# Nanobody design against an Agrobacterium thioredoxin family protein

The target was a thioredoxin family protein from Agrobacterium.

Target sequence: MEGRRFAAWQSRFAIVDIAAEWCPFCKVIDDKILADPVIKKFLQKIALIKVDVTAMDASNLALLQHLKADGPPTVFVIDTATGHEVYGTRSVGNFDVPHLAGRLRALAA

Starting nanobody, numbered sequentially along the chain: QVQLQESGGGLVQAGGSLRLSCAASGNTLSTYSVGWYRQAPGKEREFVAGILVIRYTNYADSVKGRFTISRDNAKNTVYLQMNSLKPEDTAVYYCAVGRYVSRWRLEDMDYWGQGTQVTVSS

Predicted complex (target, then binder):
């Protein structure tokens, strides 16, 4: 039988990217890191979810408190079946392509 | 491509309850944030309730404490439980999904359902 489904890991994990327009490294993440060919290949199968806290209003602060995040930049991976953060995947502040790719590769292994 | 179909609308007396369903096909909802919106005649479409992929929920002030959003990824469905309904809740209710959703703006949503009518009589 040739029935095909979407790849299981495409629906299993998502990257959450907490960002703001006033955050300088958030622009590096968007323009350099997430745009890198190695990372873009992962993003064909892993969802990217942006959490925009530019306004830092009461709603943004409540969401940051719920996520236990101090602010941008913060990136982590969730298991989409549960909505819970995958242990050991949170990056706060600066990181690079090899760092992120290593984490994403470990999920696919 | 996600197709969304709302159901569960109808006529109900004030103080009553309804449960709306949003069933998805064509792709899984597990990587989408899902929102409920409503539009009364002559008014702009407005946000009602939403649930992020991270399971964080948000509600419009006018429905807090009365409406509850939930998701069942195994059934590929999102629900809106509406209690203590008021005549001002009368509207067409739409579900919508998006992957970049920060403020539940209409332009952030990628796919929309057809809508289901809810009418609350006094």

All structures and binding effects described here were calculated, and none was measured.

## Trial 1: T28I

The binder's T28, in CDR1, only grazed S11 in a loop near the target's N-terminus. Replacing it with isoleucine was predicted to be helpful, and this variant became the best design so far.

I28 lay against the target's A8 and W9, and the nanobody settled into a different position. Binder V2 also reached target A8, while binder R55 and N73 gained hydrogen bonds to the target backbone at T82 and A81, respectively. Isoleucine keeps threonine's branched shape but is larger and wholly nonpolar, which probably suited the alanine and tryptophan.

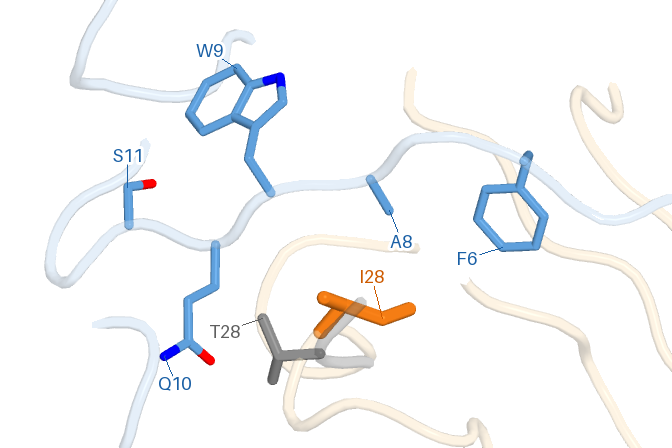
T28I, with the old side chain in gray, the new one in orange and target residues including A8, W9 and S11 in blue. Throughout, dashed lines are the polar contacts of just the one model drawn; a bond that most other predictions lack is treated as absent in the text.

## Trial 2: L52N

In CDR2, the binder's L52 rested against L63 of a target helix. The asparagine variant was expected to be a much weaker binder and was discarded.

It could not be placed reliably on the target, leaving no new contacts to interpret. Asparagine is not far from leucine in size, but its amide needs hydrogen-bond partners, which a leucine side chain cannot supply. A polar group was probably costly in this greasy spot.

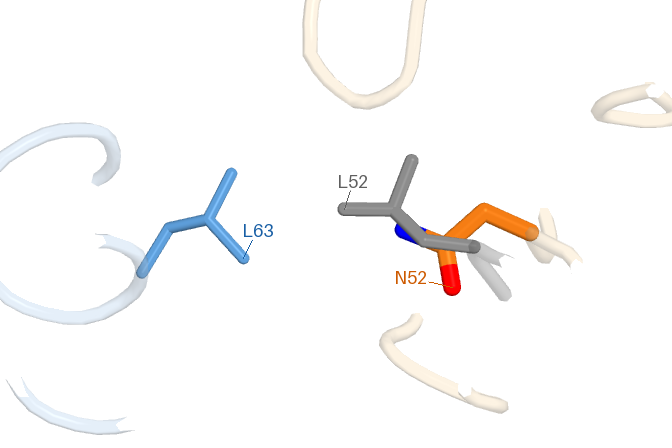
L52N beside the target's L63.

## Trial 3: T57P+N58T

This trial changed two neighbors in CDR2. Binder T57 had no lasting contact with the target, and N58 formed a hydrogen bond with the target's helical S59. The double variant was superior by the score, so both changes were carried forward.

P57 stayed off the target, and T58 merely brushed S59. The gains appeared in CDR3, where Y100 leaned on and hydrogen-bonded to target D52, and V101 paired its backbone with that of D52. Binder R99 lost its contact with target A47. Proline restricts backbone motion and may have steadied CDR2, but neither change was tested alone, so neither can take the credit.

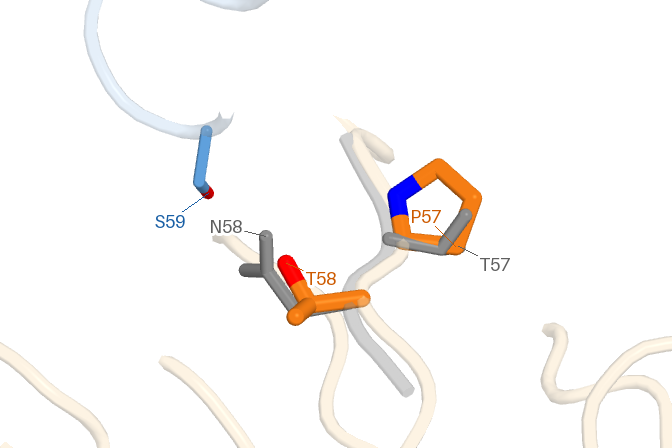
T57P+N58T, shown with the target's S59.

## Trial 4: I28T

The binder's I28 now nestled against target A8, W9 and Q10. Restoring threonine was predicted to be harmful, and isoleucine stayed.

T28 kept no consistent hold on the target, and the nanobody moved. This mirrored trial 1 in a different background, strengthening the inference that this target loop favored the larger nonpolar side chain.

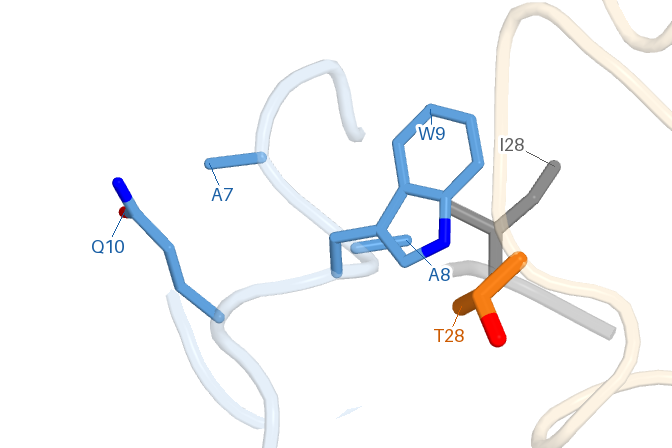
I28T next to target residues A7, A8, W9 and Q10.

## Trial 5: L106P

L106, in the binder's CDR3, made no regular contact with the target. With proline there, the design was inferior by the score and was set aside.

P106 did not engage the target either, so the contacts did not explain the loss. Proline removes a backbone hydrogen-bond donor and limits backbone angles, which may have disturbed the shape of CDR3.

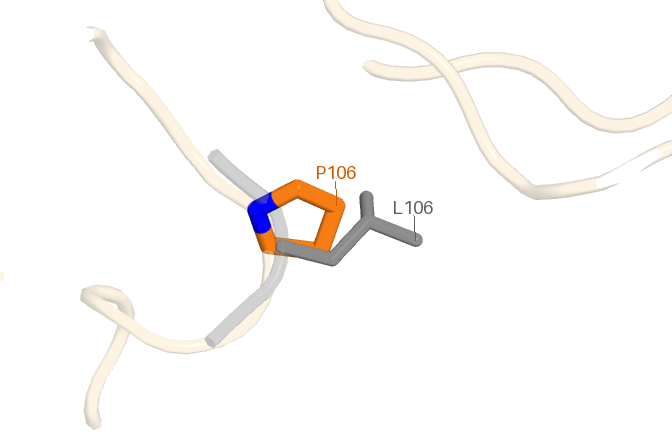
L106P, with no target residue near enough to be drawn.

## Trial 6: Y56W

The ring of binder Y56, in CDR2, lay against L63 and H66 on the target helix. Tryptophan in its place was expected to give a weaker binder, so tyrosine was retained.

W56 kept those partners and added target A62. Elsewhere, binder Q3 hydrogen-bonded to the backbone of target G3, R45 formed a salt bridge with target E2, and I54 traded target F76 for I78. However, binder L52 came away from target L63, and T31 from target A47. The larger ring may have unsettled the surrounding fit by more than the new contacts repaid.

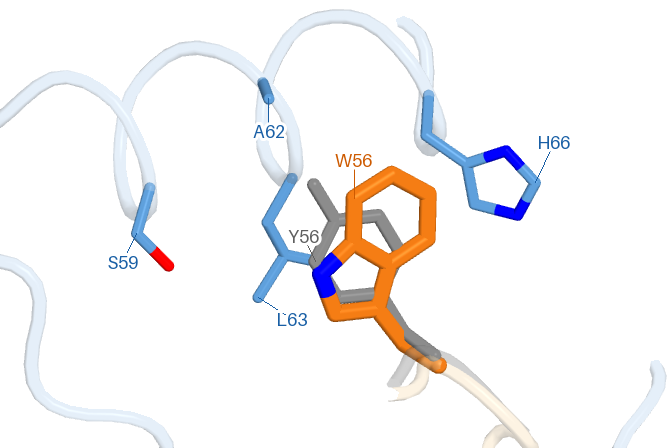
Y56W with S59, A62, L63 and H66 of the target helix.

## Trial 7: Y56L

The same binder tyrosine, spanning target L63 and H66, was next changed to leucine. The predicted harm was large, and Y56 again remained.

L56 touched L63 but no longer H66. Leucine is shorter and has neither a flat ring nor a hydroxyl. Together with trial 6, this suggested that the helix suited an aromatic side chain of tyrosine's dimensions, and that being hydrophobic was not enough.

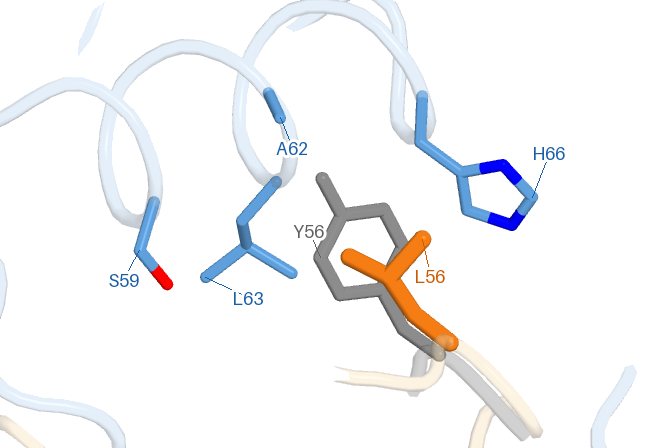
Y56L near the target's A62, L63 and H66.

## Trial 8: G26Q

Binder G26, at the start of CDR1, had no persistent target contact. Glutamine here proved inferior by the score and was not adopted.

Q26 only skimmed target A8 and Q10. Binder T31 left target T80 for S11 and a hydrogen bond to the W9 backbone, and binder Q3 bonded to the backbone of target G3. In CDR2, V53 lost target I78 and I54 lost target F76. Glycine permits backbone bends that other residues resist, so replacing it may have reshaped CDR1 and loosened the hydrophobic contacts next door.

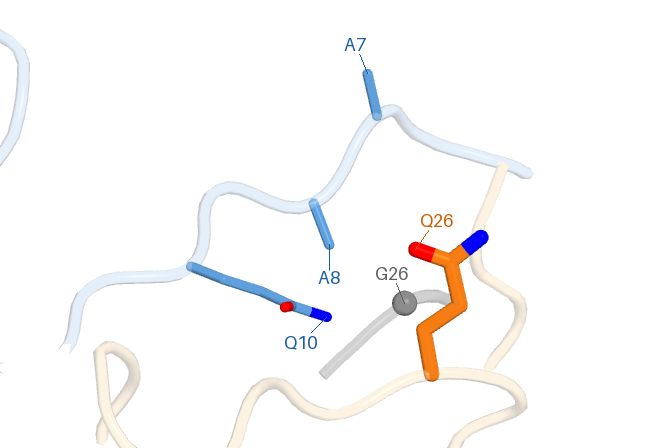
G26Q alongside target residues A7, A8 and Q10.

## Trial 9: V53W

The binder's V53, in CDR2, sat against I49 and I78, both on target strands. A change to tryptophan was predicted to be very harmful, and valine was kept.

No dependable binding arrangement emerged. Both residues are hydrophobic, so size was the likely problem: a space that accommodated valine against the isoleucines may have had no room for an indole ring.

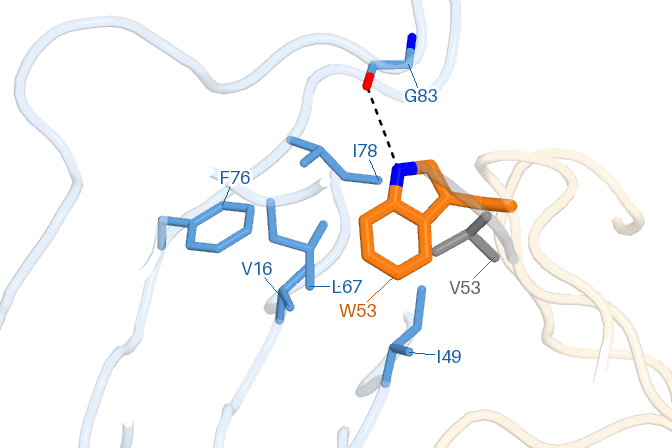
V53W among target residues V16, I49, L67, F76 and I78.

## Trial 10: G26Y

Binder G26, which had no stable partner on the target, was now changed to tyrosine. The variant was expected to be a far weaker binder than the best design so far and was dropped.

Its placement on the target was too uncertain to yield contacts. Both replacements at this position had fared worse than glycine, consistent with a need for backbone flexibility or very little bulk.

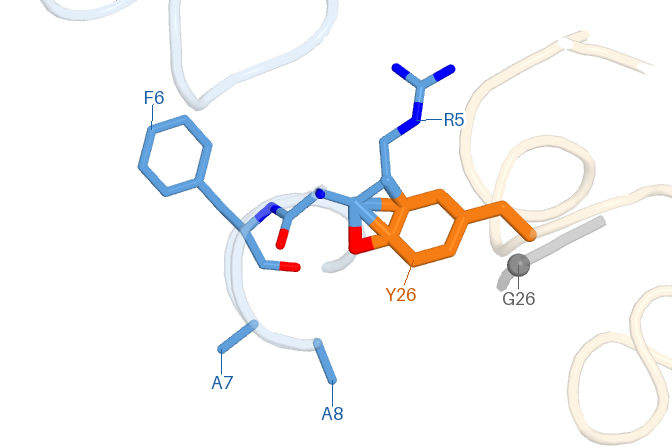
G26Y with the target's R5, F6, A7 and A8.

## Trial 11: S30K

In CDR1, binder S30 was tucked against T80 in a target loop. By the score, the lysine variant was greatly inferior, and serine stayed.

K30 made only glancing contact with target Q10 and T80, and the nanobody was displaced. Binder T31 gained target S11, R99 regained target A47, and I54 moved from target F76 to I78. Binder R55 stopped resting on target T82, and Y100 lost its hydrogen bond to target D52. The long, charged side chain found no acidic partner and probably fitted poorly where the small serine had been.

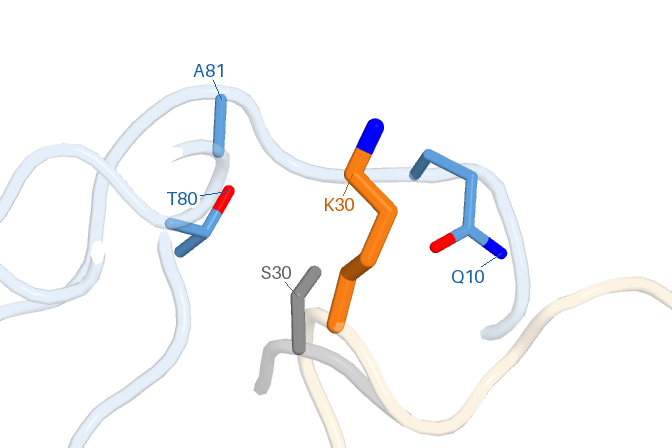
S30K near target residues Q10, T80 and A81.

## Trial 12: R99Q

Binder R99, in CDR3, paired its backbone with that of K50 on a target strand. Glutamine was predicted to be strongly harmful and was not carried forward.

The variant had no trustworthy position on the target. Glutamine can make the same backbone hydrogen bond in principle, so the earlier contact did not explain the loss. The side chain may have mattered indirectly, through how CDR3 sat against the strand.

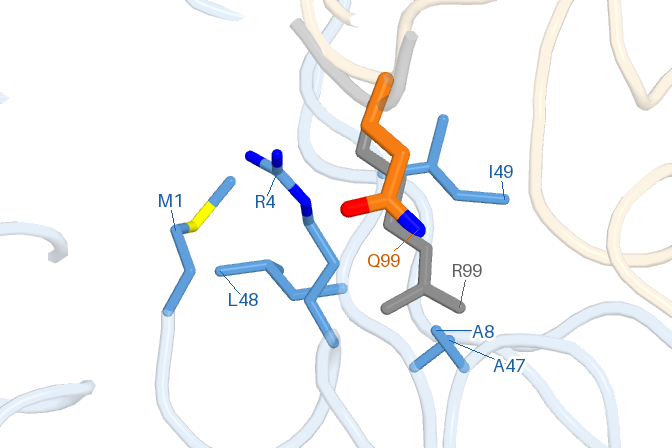
R99Q with target residues including R4, A47, L48 and I49.

## Trial 13: R99F

Phenylalanine was then tried in place of binder R99, the backbone partner of target K50. This design was expected to be a much weaker binder, so the best design so far still carried arginine.

Again, the complex could not be modelled with confidence. A rigid ring may have been hard to accommodate where a flexible arginine could bend aside. Size alone was an inadequate explanation, since the smaller glutamine had also fared badly.

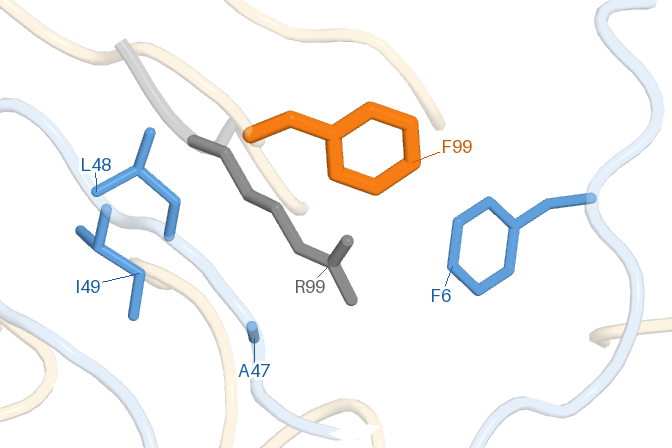
R99F beside the target's F6, A47, L48 and I49.

## Trial 14: T31I

The binder's T31, in CDR1, touched both A47 and T80 of the target. Isoleucine here was predicted to be harmful and was rejected.

I31 held A47 but lost T80, and the nanobody sat differently. Binder I54 switched from target F76 to I78, while CDR3 lost the hydrogen bonds from R99 to the target's K50 backbone and from Y100 to target D52. The same substitution had been favorable at position 28, but here the added bulk may have nudged CDR3 away from the target strand.

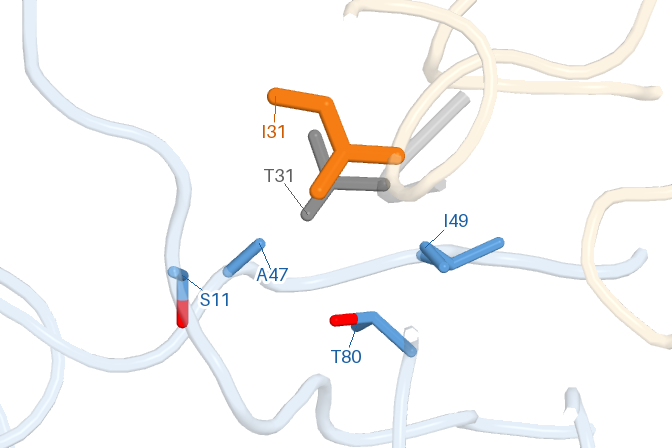
T31I with target residues S11, A47, I49 and T80.

## Trial 15: R55D

Binder R55, in CDR2, lay along target T82 and hydrogen-bonded to its backbone. The aspartate variant was far inferior by the score, and arginine was retained.

D55 made no lasting target contact. Binder T31 picked up target S11, but I54 lost target F76 and V101 lost its backbone pairing with target D52. Arginine has a long reach and can donate hydrogen bonds to backbone carbonyls. Aspartate is short, negative and an acceptor, so it probably could not fill that role.

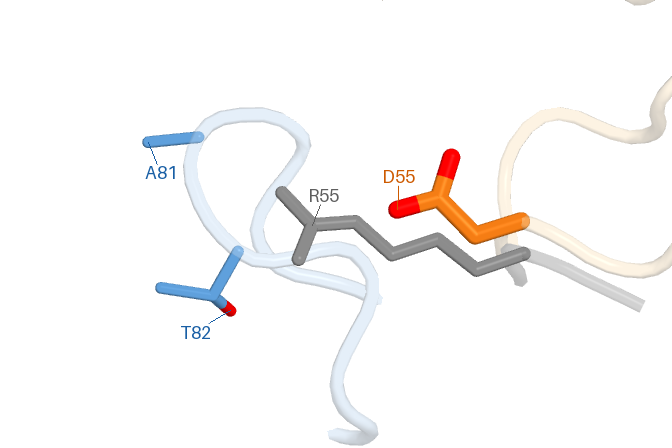
R55D next to the target's A81 and T82.

## Trial 16: R99S

Binder R99, still bonded through its backbone to target K50, was changed to serine. The result was expected to be a stronger binder and became the best design so far.

S99 preserved that backbone bond as the nanobody repositioned. In CDR1, Y32 came against target F6 and hydrogen-bonded to the A7 backbone, and N27 bonded to the backbone of target S11. Binder S30 and T31 gave up target T80 and A47, respectively. A very small side chain may have left room for the target's N-terminal loop to approach CDR1, something glutamine and phenylalanine would not offer. Why arginine was tolerated better than those two remained unclear.

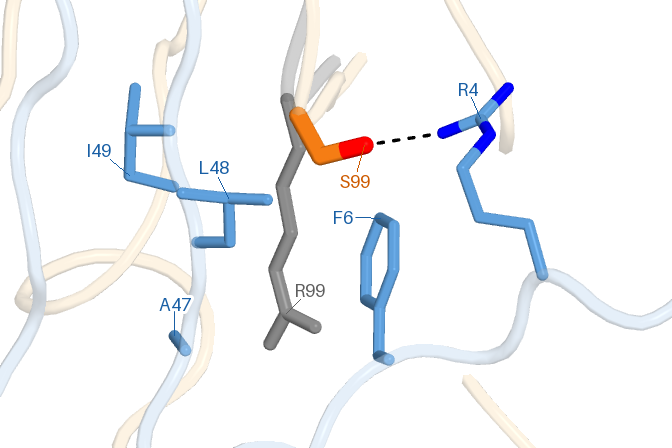
R99S with target residues R4, F6, A47, L48 and I49.

## Trial 17: S99R+V101S

Both changes fell in CDR3, where binder S99 paired its backbone with target K50, and V101 did so with target K50 and D52. Together they were predicted to be highly harmful, and neither was kept.

R99 only brushed target F6, W9, L48 and I49, and S101 came off the target. Binder S102 gained a hydrogen bond to the target's D52 backbone, R103 a salt bridge with D52, and I54 a contact with target I78. CDR1, however, lost its bonds to the target backbone at A7 and S11, along with the contact between I28 and target F6.

Restoring arginine probably undid the gains of trial 16. The larger loss here suggested that V101S added to the cost, perhaps because valine favors an extended strand more than serine does.

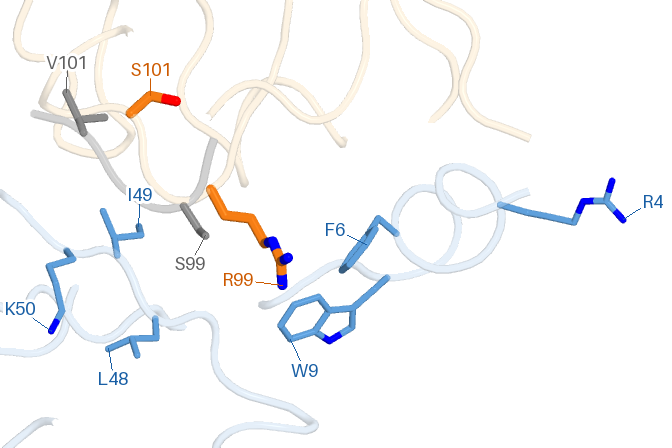
S99R+V101S with target residues including F6, W9, I49 and K50.

## The final design

The best design overall came from trial 16 and carried T28I+T57P+N58T+R99S. It was expected to be a much stronger binder than the starting nanobody, and its interface was predicted with confidence.

Final sequence: QVQLQESGGGLVQAGGSLRLSCAASGNILSTYSVGWYRQAPGKEREFVAGILVIRYPTYADSVKGRFTISRDNAKNTVYLQMNSLKPEDTAVYYCAVGSYVSRWRLEDMDYWGQGTQVTVSS

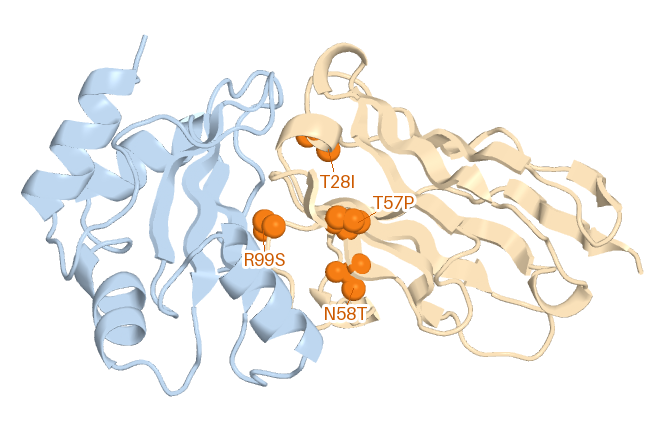
The whole final complex, with the target in pale blue, the binder in pale orange and the side chains that differ from the start as orange spheres.

## What the predictions favor for this target

At the target's N-terminal loop, the predictions favored nonpolar and aromatic cover. Binder I28 lay against target F6 and W9, and binder Y32, V97 and Y111 also gathered around F6. Binder N27 and Y32 hydrogen-bonded to the loop's backbone, and D110 formed a salt bridge with target R4. Of these binder positions, only 28 was varied.

The target's hydrophobic surface of I49, V51, L63, L67, F76 and I78 was met by the modestly sized aliphatic side chains of binder L52, V53 and I54. Beside them, tyrosine was preferred at binder position 56, against target L63 and H66, and arginine at 55, donating a hydrogen bond to the target's T82 backbone.

Along the target strand at K50 and D52, the predictions favored backbone pairing with CDR3, with a small serine at binder position 99, valine at 101, and Y100 bonding to D52. P57 and T58 were favored as a pair, despite having little direct contact.

The predictions argued against added bulk at binder positions 26, 30, 31 and 53, asparagine at 52, aspartate at 55, tryptophan or leucine at 56, glutamine or phenylalanine at 99, and proline at 106. New contacts at the edges did not compensate when the CDR2 hydrophobic fit or the CDR3 backbone pairing was disturbed.